Minibinder variants against a Bacillales polysaccharide deacetylase family protein

The target is a polysaccharide deacetylase family protein from Bacillales.

Target sequence: MNRTISYMLTASLLLAGCSAAEDAQKPKETDEVKNEKVDKEEKAAEKTTENKNEEQVEETSEDVQESVEVEQSTPQYRMKTDFSIENIENPDEKIVLLTIDDAPDKNALEMAKTLKALNVNAIFFVNGHFLDTPEEGEVLKEIHKMGFVIGNHTYNHKSLKDLSMEQQRKEIVDLNDRVEELIGERPHFFRAPFGMNTDFSKQLAADEKMLVMNWTYGYDWEQDYQSKDALADIMINTPFLRNGANLLMHDRKWTSEALRDIVKGLQDKGYKIVDPSQIETPANSETAAH

Starting minibinder: MREDEDLAPYIGGVLSMFTEGGMVNVLLPDDVTEDDVDRMFEAYERYQDRIEDNADDKDAMREVLEDFFEDAGMDIELEFDIQKYR

The predicted pose of the binder on its target:
Amino acid sequence: MNRTISYMLTASLLLAGCSAAEDAQKPKETDEVKNEKVDKEEKAAEKTTENKNEEQVEETSEDVQESVEVEQSTPQYRMKTDFSIENIENPDEKIVLLTIDDAPDKNALEMAKTLKALNVNAIFFVNGHFLDTPEEGEVLKEIHKMGFVIGNHTYNHKSLKDLSMEQQRKEIVDLNDRVEELIGERPHFFRAPFGMNTDFSKQLAADEKMLVMNWTYGYDWEQDYQSKDALADIMINTPFLRNGANLLMHDRKWTSEALRDIVKGLQDKGYKIVDPSQIETPANSETAAH
Amino acid sequence: MREDEDLAPYIGGVLSMFTEGGMVNVLLPDDVTEDDVDRMFEAYERYQDRIEDNADDKDAMREVLEDFFEDAGMDIELEFDIQKYR
Repeated sequence: MNRTISYMLTASLLLAGCSAAEDAQKPKETDEVKNEKVDKEEKAAEKTTENKNEEQVEETSEDVQESVEVEQSTPQYRMKTDFSIENIENPDEKIVLLTIDDAPDKNALEMAKTLKALNVNAIFFVNGHFLDTPEEGEVLKEIHKMGFVIGNHTYNHKSLKDLSMEQQRKEIVDLNDRVEELIGERPHFFRAPFGMNTDFSKQLAADEKMLVMNWTYGYDWEQDYQSKDALADIMINTPFLRNGANLLMHDRKWTSEALRDIVKGLQDKGYKIVDPSQIETPANSETAAH
Repeated sequence: MREDEDLAPYIGGVLSMFTEGGMVNVLLPDDVTEDDVDRMFEAYERYQDRIEDNADDKDAMREVLEDFFEDAGMDIELEFDIQKYR
């Protein structure tokens, strides 16, 4: 059944991380600073415009229970230690997961519309500094209303290894709080900036009922793949595409332009796009929680 | 004895070697054996630091991986990819 996971040399070898003197914490590699989007909107007042008045008058606990308790869904997929996704009952099913980081910047809404028109799902890993104004909050609400899953990508996209525990908590929990304020639910997936977690961030994600998720491949930050056709070609035809691939993409113009071709190309190869709400997380399964 | 149908029938996957904030993926041929896996695991312990130190340079990483697979006793056509931070 399972396959090459035992050939992954196991994540337990990560224990050698003590050899990584903090001098090599790989801060942002080169292009992060080019955006400098970190300016003033960091403290925008988050005015919630949800129709809180509409039913709060008597929202006895039963009302909430009635609207939510549809069917306790049993997750159909799980994430493996190499970050690939597998169908729990049929591990050979050809599936892929789409994920989009650094959202919602300039392209996430268009990407969501593209995916919606293709009737496929994805996780949008959002940053809090893209949610500071009312207009930015409305973008997230619209993406969520289309049915997409929202993940946590920290508030300001700082390397967690550079932060104190208190600062890490603010980066992670304030983002969850802001998302809950905007869409009524907290994220259940966490991806650290640069994929770099700390022991504290892993524990905090678990406490917040989030699955810590990296990726299996992505290419849209590589200079050679920053065009529609080149990106679509590599994302579809990489030799690293396999059952359960967990694709990393970003809120970028060329990625948005390529997205339809990417999805179509993967489907033409027989891959089904996973619905992330069906992935086992600490929020929907006791076995996923530590 | 190692007997495990889940291992024996599945050959030809991706070896993922984690680095600080990334990973190196190597395409394994379809005929990798359990003995090959054992040798890769043993060799990996000797190569972890070199893999970590060269995660930003694909030409240097190719040399490291060529040495790694030679030490593991595997003659493969090396095809690999570095997934690094963004």

All structures here, and all gains, losses and neutral effects, are computational estimates rather than measurements.

Under G12L/M17L/L27W, the binder's predicted affinity drops steeply. Binder Gly12 originally grazes target Thr4, binder Leu27 grazes target Pro239 and Phe240, and binder Met17 has no stable partner. The candidate cannot be placed reliably on the target. Losing a flexible loop glycine or adding a bulky indole could be responsible, but the effects cannot be separated.

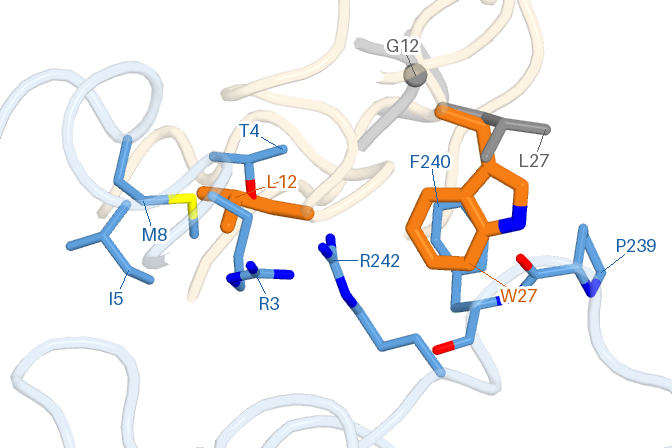
G12L and L27W overlaid on the earlier pose near target Thr4, Pro239 and Phe240, with old side chains gray, new ones orange and target residues blue. Dashes in these pictures mark polar contacts in a single prediction; the text follows the consensus of the predictions, so the two can differ.

The Y10L variant's modelled grip is no tighter or looser than before. The binder's loop tyrosine rests against target Thr4, whereas leucine finds no lasting contact. Either that packing matters little, or it is offset as binder Tyr85 meets target Trp221 in the shifted pose.

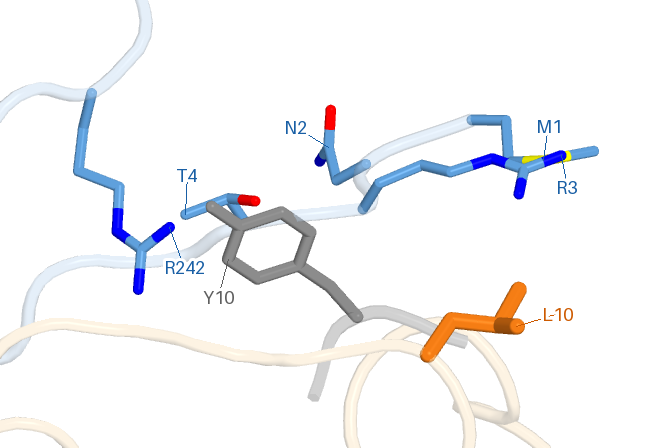
Y10L beside target Met1 to Thr4 and Arg242.

In the D6E variant, predicted binding is about as strong as in the running best, still the starting design. Neither acid engages the target from this loop, so an extra methylene presumably has little to change.

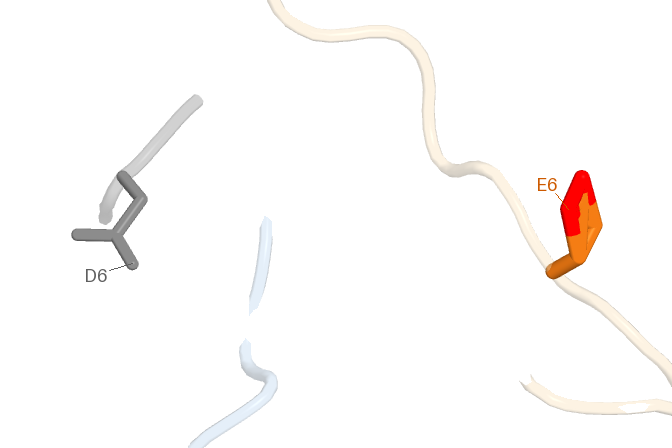
D6E with the old binder overlaid on the new pose and no target residue near enough to draw.

Under R86Q, computed affinity moves upward, and this candidate becomes the running best. The binder's terminal arginine lies against target Trp221, while glutamine only brushes target His157, Phe194, Trp221 and His250. As the pose shifts, binder Glu20 gains packing against target Lys161 and binder Asp81 loses its packing against target Tyr219. A neutral side chain may suit the site better, though the contacts do not establish why.

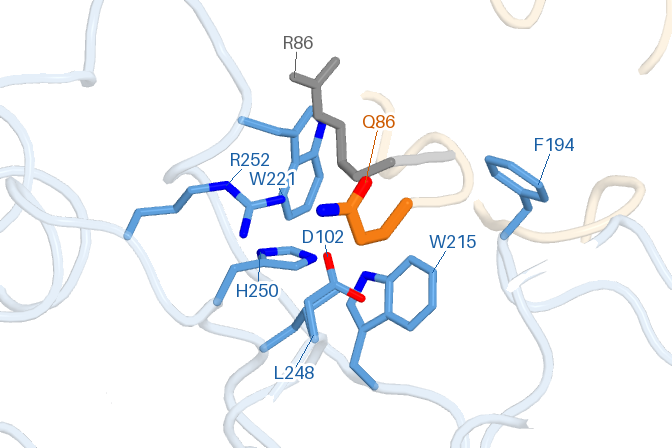
R86Q among target Phe194, Trp221 and His250.

The Y85V variant's predicted grip is tighter than before, and the mutation is kept alongside R86Q. Tyrosine in this binder loop leans on target Phe194 and Met196; valine settles against target Trp215 and Trp221 instead. A compact hydrophobic group plausibly fits these indole rings well. Repositioning may also help, since binder Leu15, Phe18 and Phe41 pick up target Leu9, Asp82 and Met8, respectively.

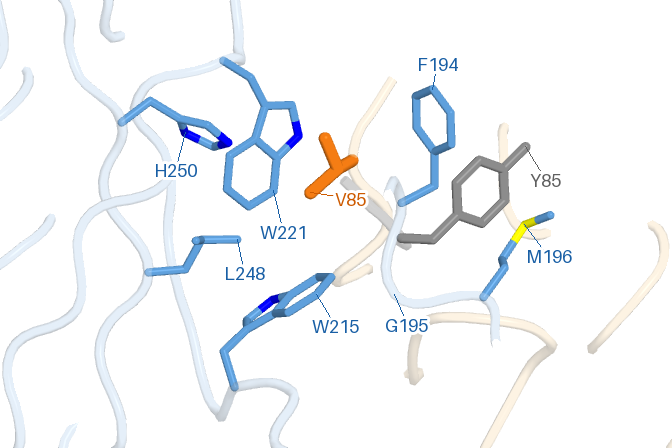
Y85V with target Phe194, Met196, Trp215 and Trp221.

In the P9V variant, modelled binding is far weaker than in the running best. Binder Pro9 has no persistent target contact, yet valine leaves the complex without a dependable pose. The contacts do not explain this; proline's restricted backbone may hold the loop in shape.

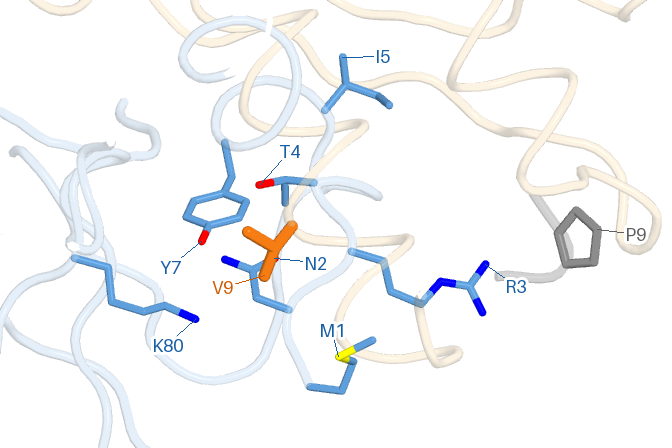
P9V overlaid on the earlier pose near target Thr4, Ile5 and Tyr7.

Under M23L, predicted affinity hardly moves, and methionine stays. On the binder's second strand, Met23 sits against target Thr216, while leucine only skims target Trp215 and Thr216. The methionine's packing therefore seems to contribute little.

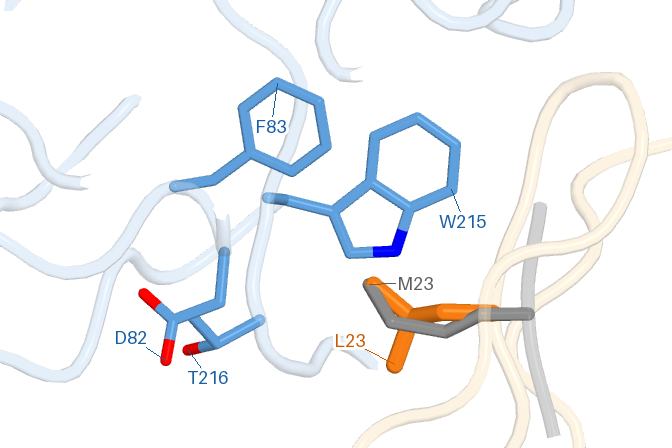
M23L next to target Trp215 and Thr216.

The L15M/L28V/E79S variant's computed grip is much the same as before, and it is not adopted. At binder position 15, in the first strand, methionine keeps target Leu9 but releases target Ile5, which binder loop position 28 also loses. Binder Ser79 only grazes target Pro239, where glutamate was packed. New contacts elsewhere, including binder Leu7 with target Tyr7, may compensate.

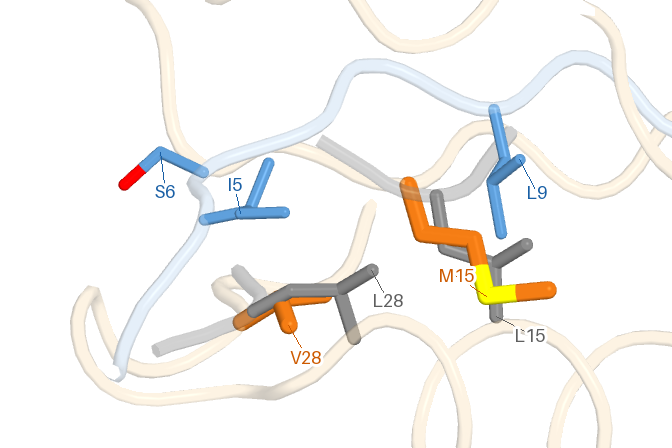
L15M and L28V near target Ile5, Ser6 and Leu9.

In the V37I/Y44E/V85K variant, binding is predicted to be far weaker than in the running best. On the binder's first helix, position 37 loses target Ile5 and Met8, and position 44 trades target Leu9 for Leu14. Binder Lys85 keeps target Trp215 and Trp221, reaches target Leu248 and hydrogen bonds to target His250. Those additions do not rescue the candidate. Placing charges against nonpolar surfaces may be costly, but no single mutation can be blamed.

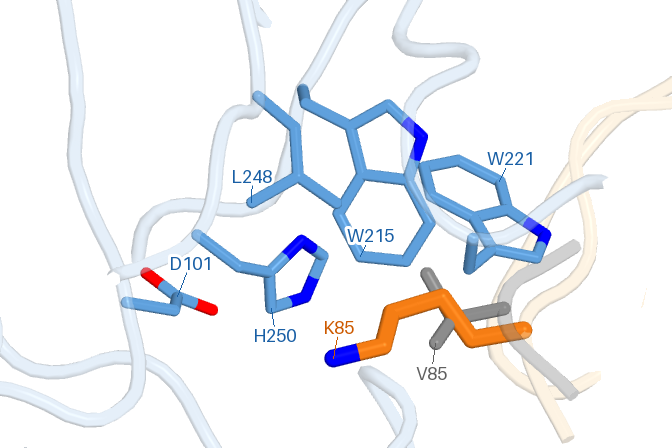
V85K among target Trp215, Trp221, Leu248 and His250.

Under V14L, modelled affinity falls sharply. Val14, in the binder's first strand, presses against target Phe240, and the leucine variant has no trustworthy pose. A short, beta-branched residue favors strand geometry, and there may be no room here for a longer one.

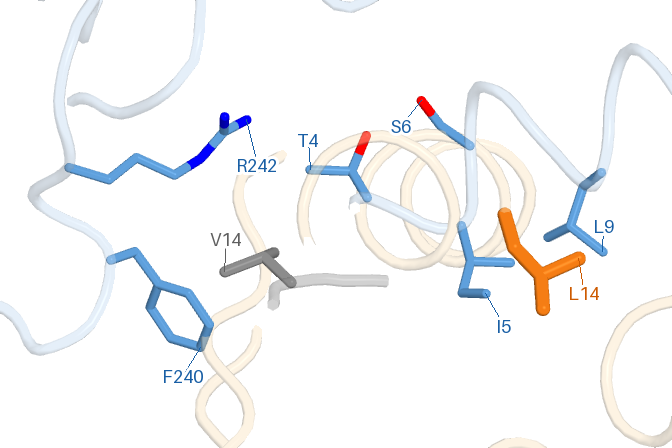
V14L overlaid on the earlier pose beside target Phe240 and Arg242.

The L27F variant's predicted grip is much looser than before. In the running best, Leu27 on the binder's second strand lies against target Phe240. Aromatic rings often pair well, but this candidate's placement is uncertain, suggesting that the space suits leucine better than a rigid ring.

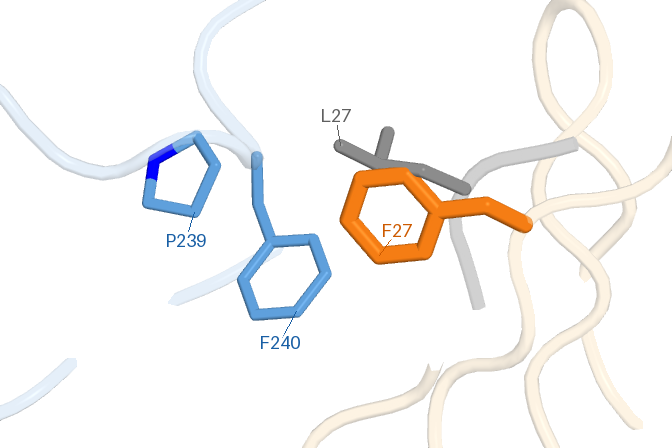
L27F with target Pro239 and Phe240.

In the L27Y variant, computed binding is also far weaker than in the running best. No credible arrangement replaces the leucine's contact with target Phe240. Together with phenylalanine, and the tryptophan tried in combination, this points to a poor tolerance of aromatic bulk.

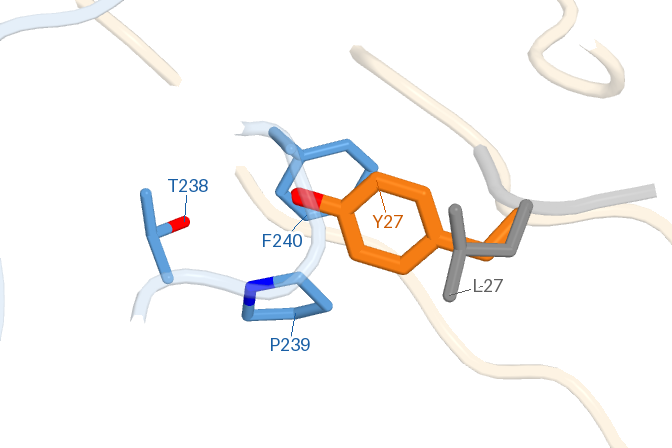
L27Y overlaid on the earlier pose near target Thr238, Pro239 and Phe240.

Under E20Q, predicted affinity moves a long way downward. Binder Glu20 reaches from a loop to lie against target Lys161 and Met196, forming a salt bridge with the lysine. Glutamine is similar in size but uncharged, and gives no reliable pose, so the charge pair is probably an important anchor.

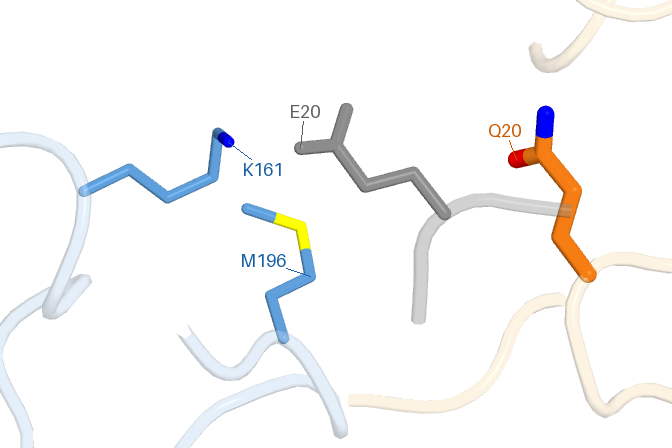
E20Q overlaid on the earlier pose beside target Lys161 and Met196.

The L15M/M23H/Q86M variant's modelled grip is tighter than before, making it the running best. Binder His23 contacts target Trp215 as well as Thr216, and hydrogen bonds to the latter's backbone, which the methionine did not do. Binder Met15 gives up leucine's contacts with target Ile5 and Leu9, while binder Met86, like glutamine, only brushes target Phe194 and Trp221. The hydrogen bond is an attractive explanation, consistent with leucine's neutral result at position 23, but M23H is not tested alone. All three mutations carry forward.

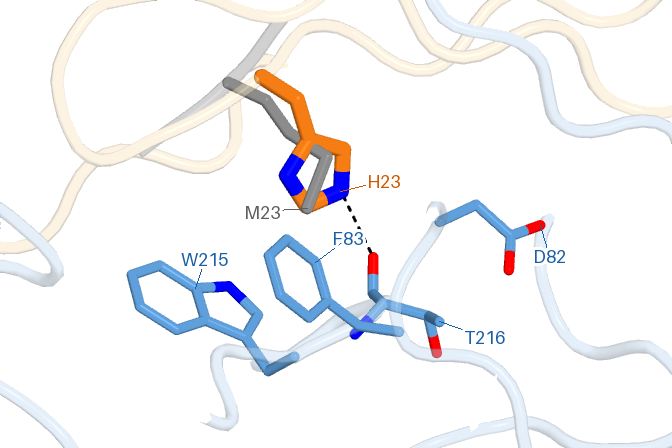
M23H with target Asp82, Phe83, Trp215 and Thr216.

In the D53I variant, predicted binding roughly matches the running best, which is retained. Neither residue at this position on the binder's first helix holds a target contact, so the added hydrophobic surface apparently goes unused.

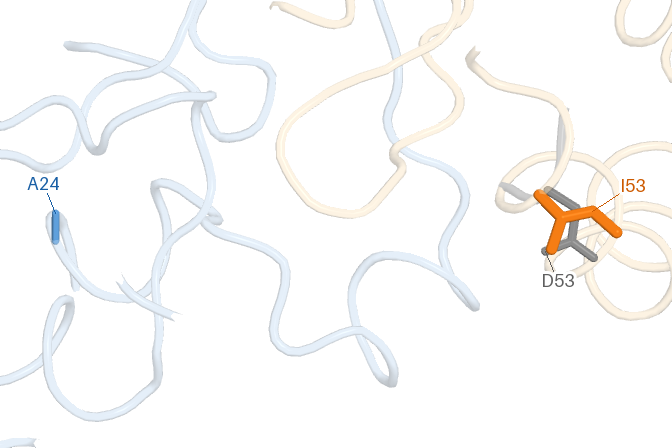
D53I with target Ala24.

Under F80D, computed affinity plunges. Phe80, in the binder's third strand, makes only glancing contact with target Phe240, yet the aspartate variant cannot be positioned with confidence. So light a contact hardly explains the loss; the ring may instead support the binder's own fold.

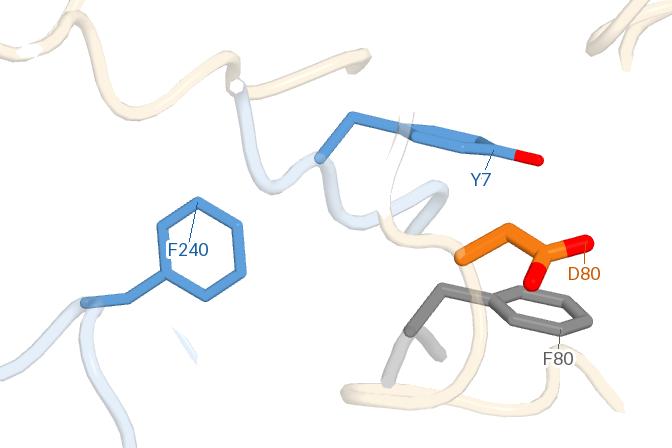
F80D near target Tyr7 and Phe240.

The Y44F/D81G/I82V variant's predicted grip is far looser than before. In the running best, binder Tyr44 rests on target Leu9, binder Asp81 touches target Phe240 and hydrogen bonds to target Tyr219, and binder Ile82 grazes target Glu222. The candidate has no well-defined pose. Glycine removes a hydrogen-bonding side chain and may loosen the third strand, though the other mutations could contribute.

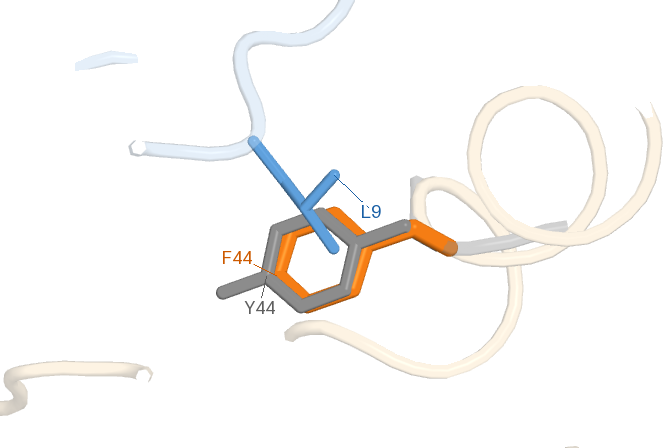
Y44F overlaid on the earlier pose beside target Leu9.

The best design overall carries L15M/M23H/Y85V/R86M relative to the start. It is predicted to bind far better than the starting design, and its interface is modelled with confidence.

Final sequence: MREDEDLAPYIGGVMSMFTEGGHVNVLLPDDVTEDDVDRMFEAYERYQDRIEDNADDKDAMREVLEDFFEDAGMDIELEFDIQKVM

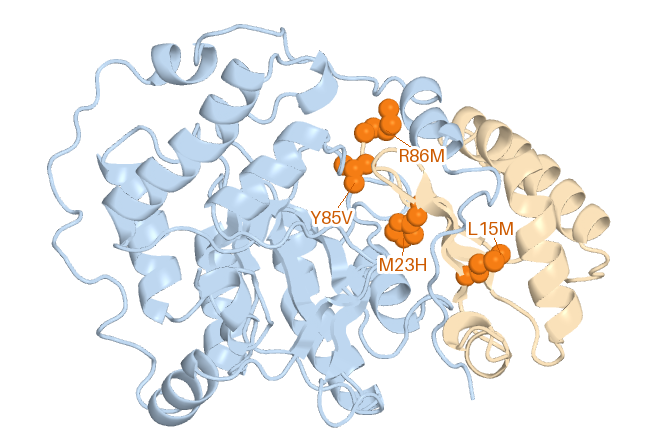
The whole final complex, with the target pale blue, the binder pale orange and the side chains of L15M/M23H/Y85V/R86M as orange spheres.

Against this target, the predictions favor modest aliphatic side chains on the aromatic surfaces: binder Val14 and Leu27 near target Phe240, and binder Val85 against target Trp215 and Trp221. They also favor a negative charge at binder position 20, opposite target Lys161, and a neutral residue over arginine at binder position 86. Binder His23, bonded to the backbone of target Thr216, is favored as part of a combination.

The final model also has hydrogen bonds from binder Asn25 to target Thr216, binder Asp81 to target Tyr219, and binder Gln83 to target Trp215 and Gly218. Binder Phe18 rests on target Asp82 and Phe83, and binder Tyr44 on target Leu9. These look worth preserving, although none is tested alone. On the binder, the predictions argue against aromatic rings at 27, leucine at 14, neutralizing Glu20, and casually replacing Pro9 or Phe80, which appear to matter despite having little or no contact with the target.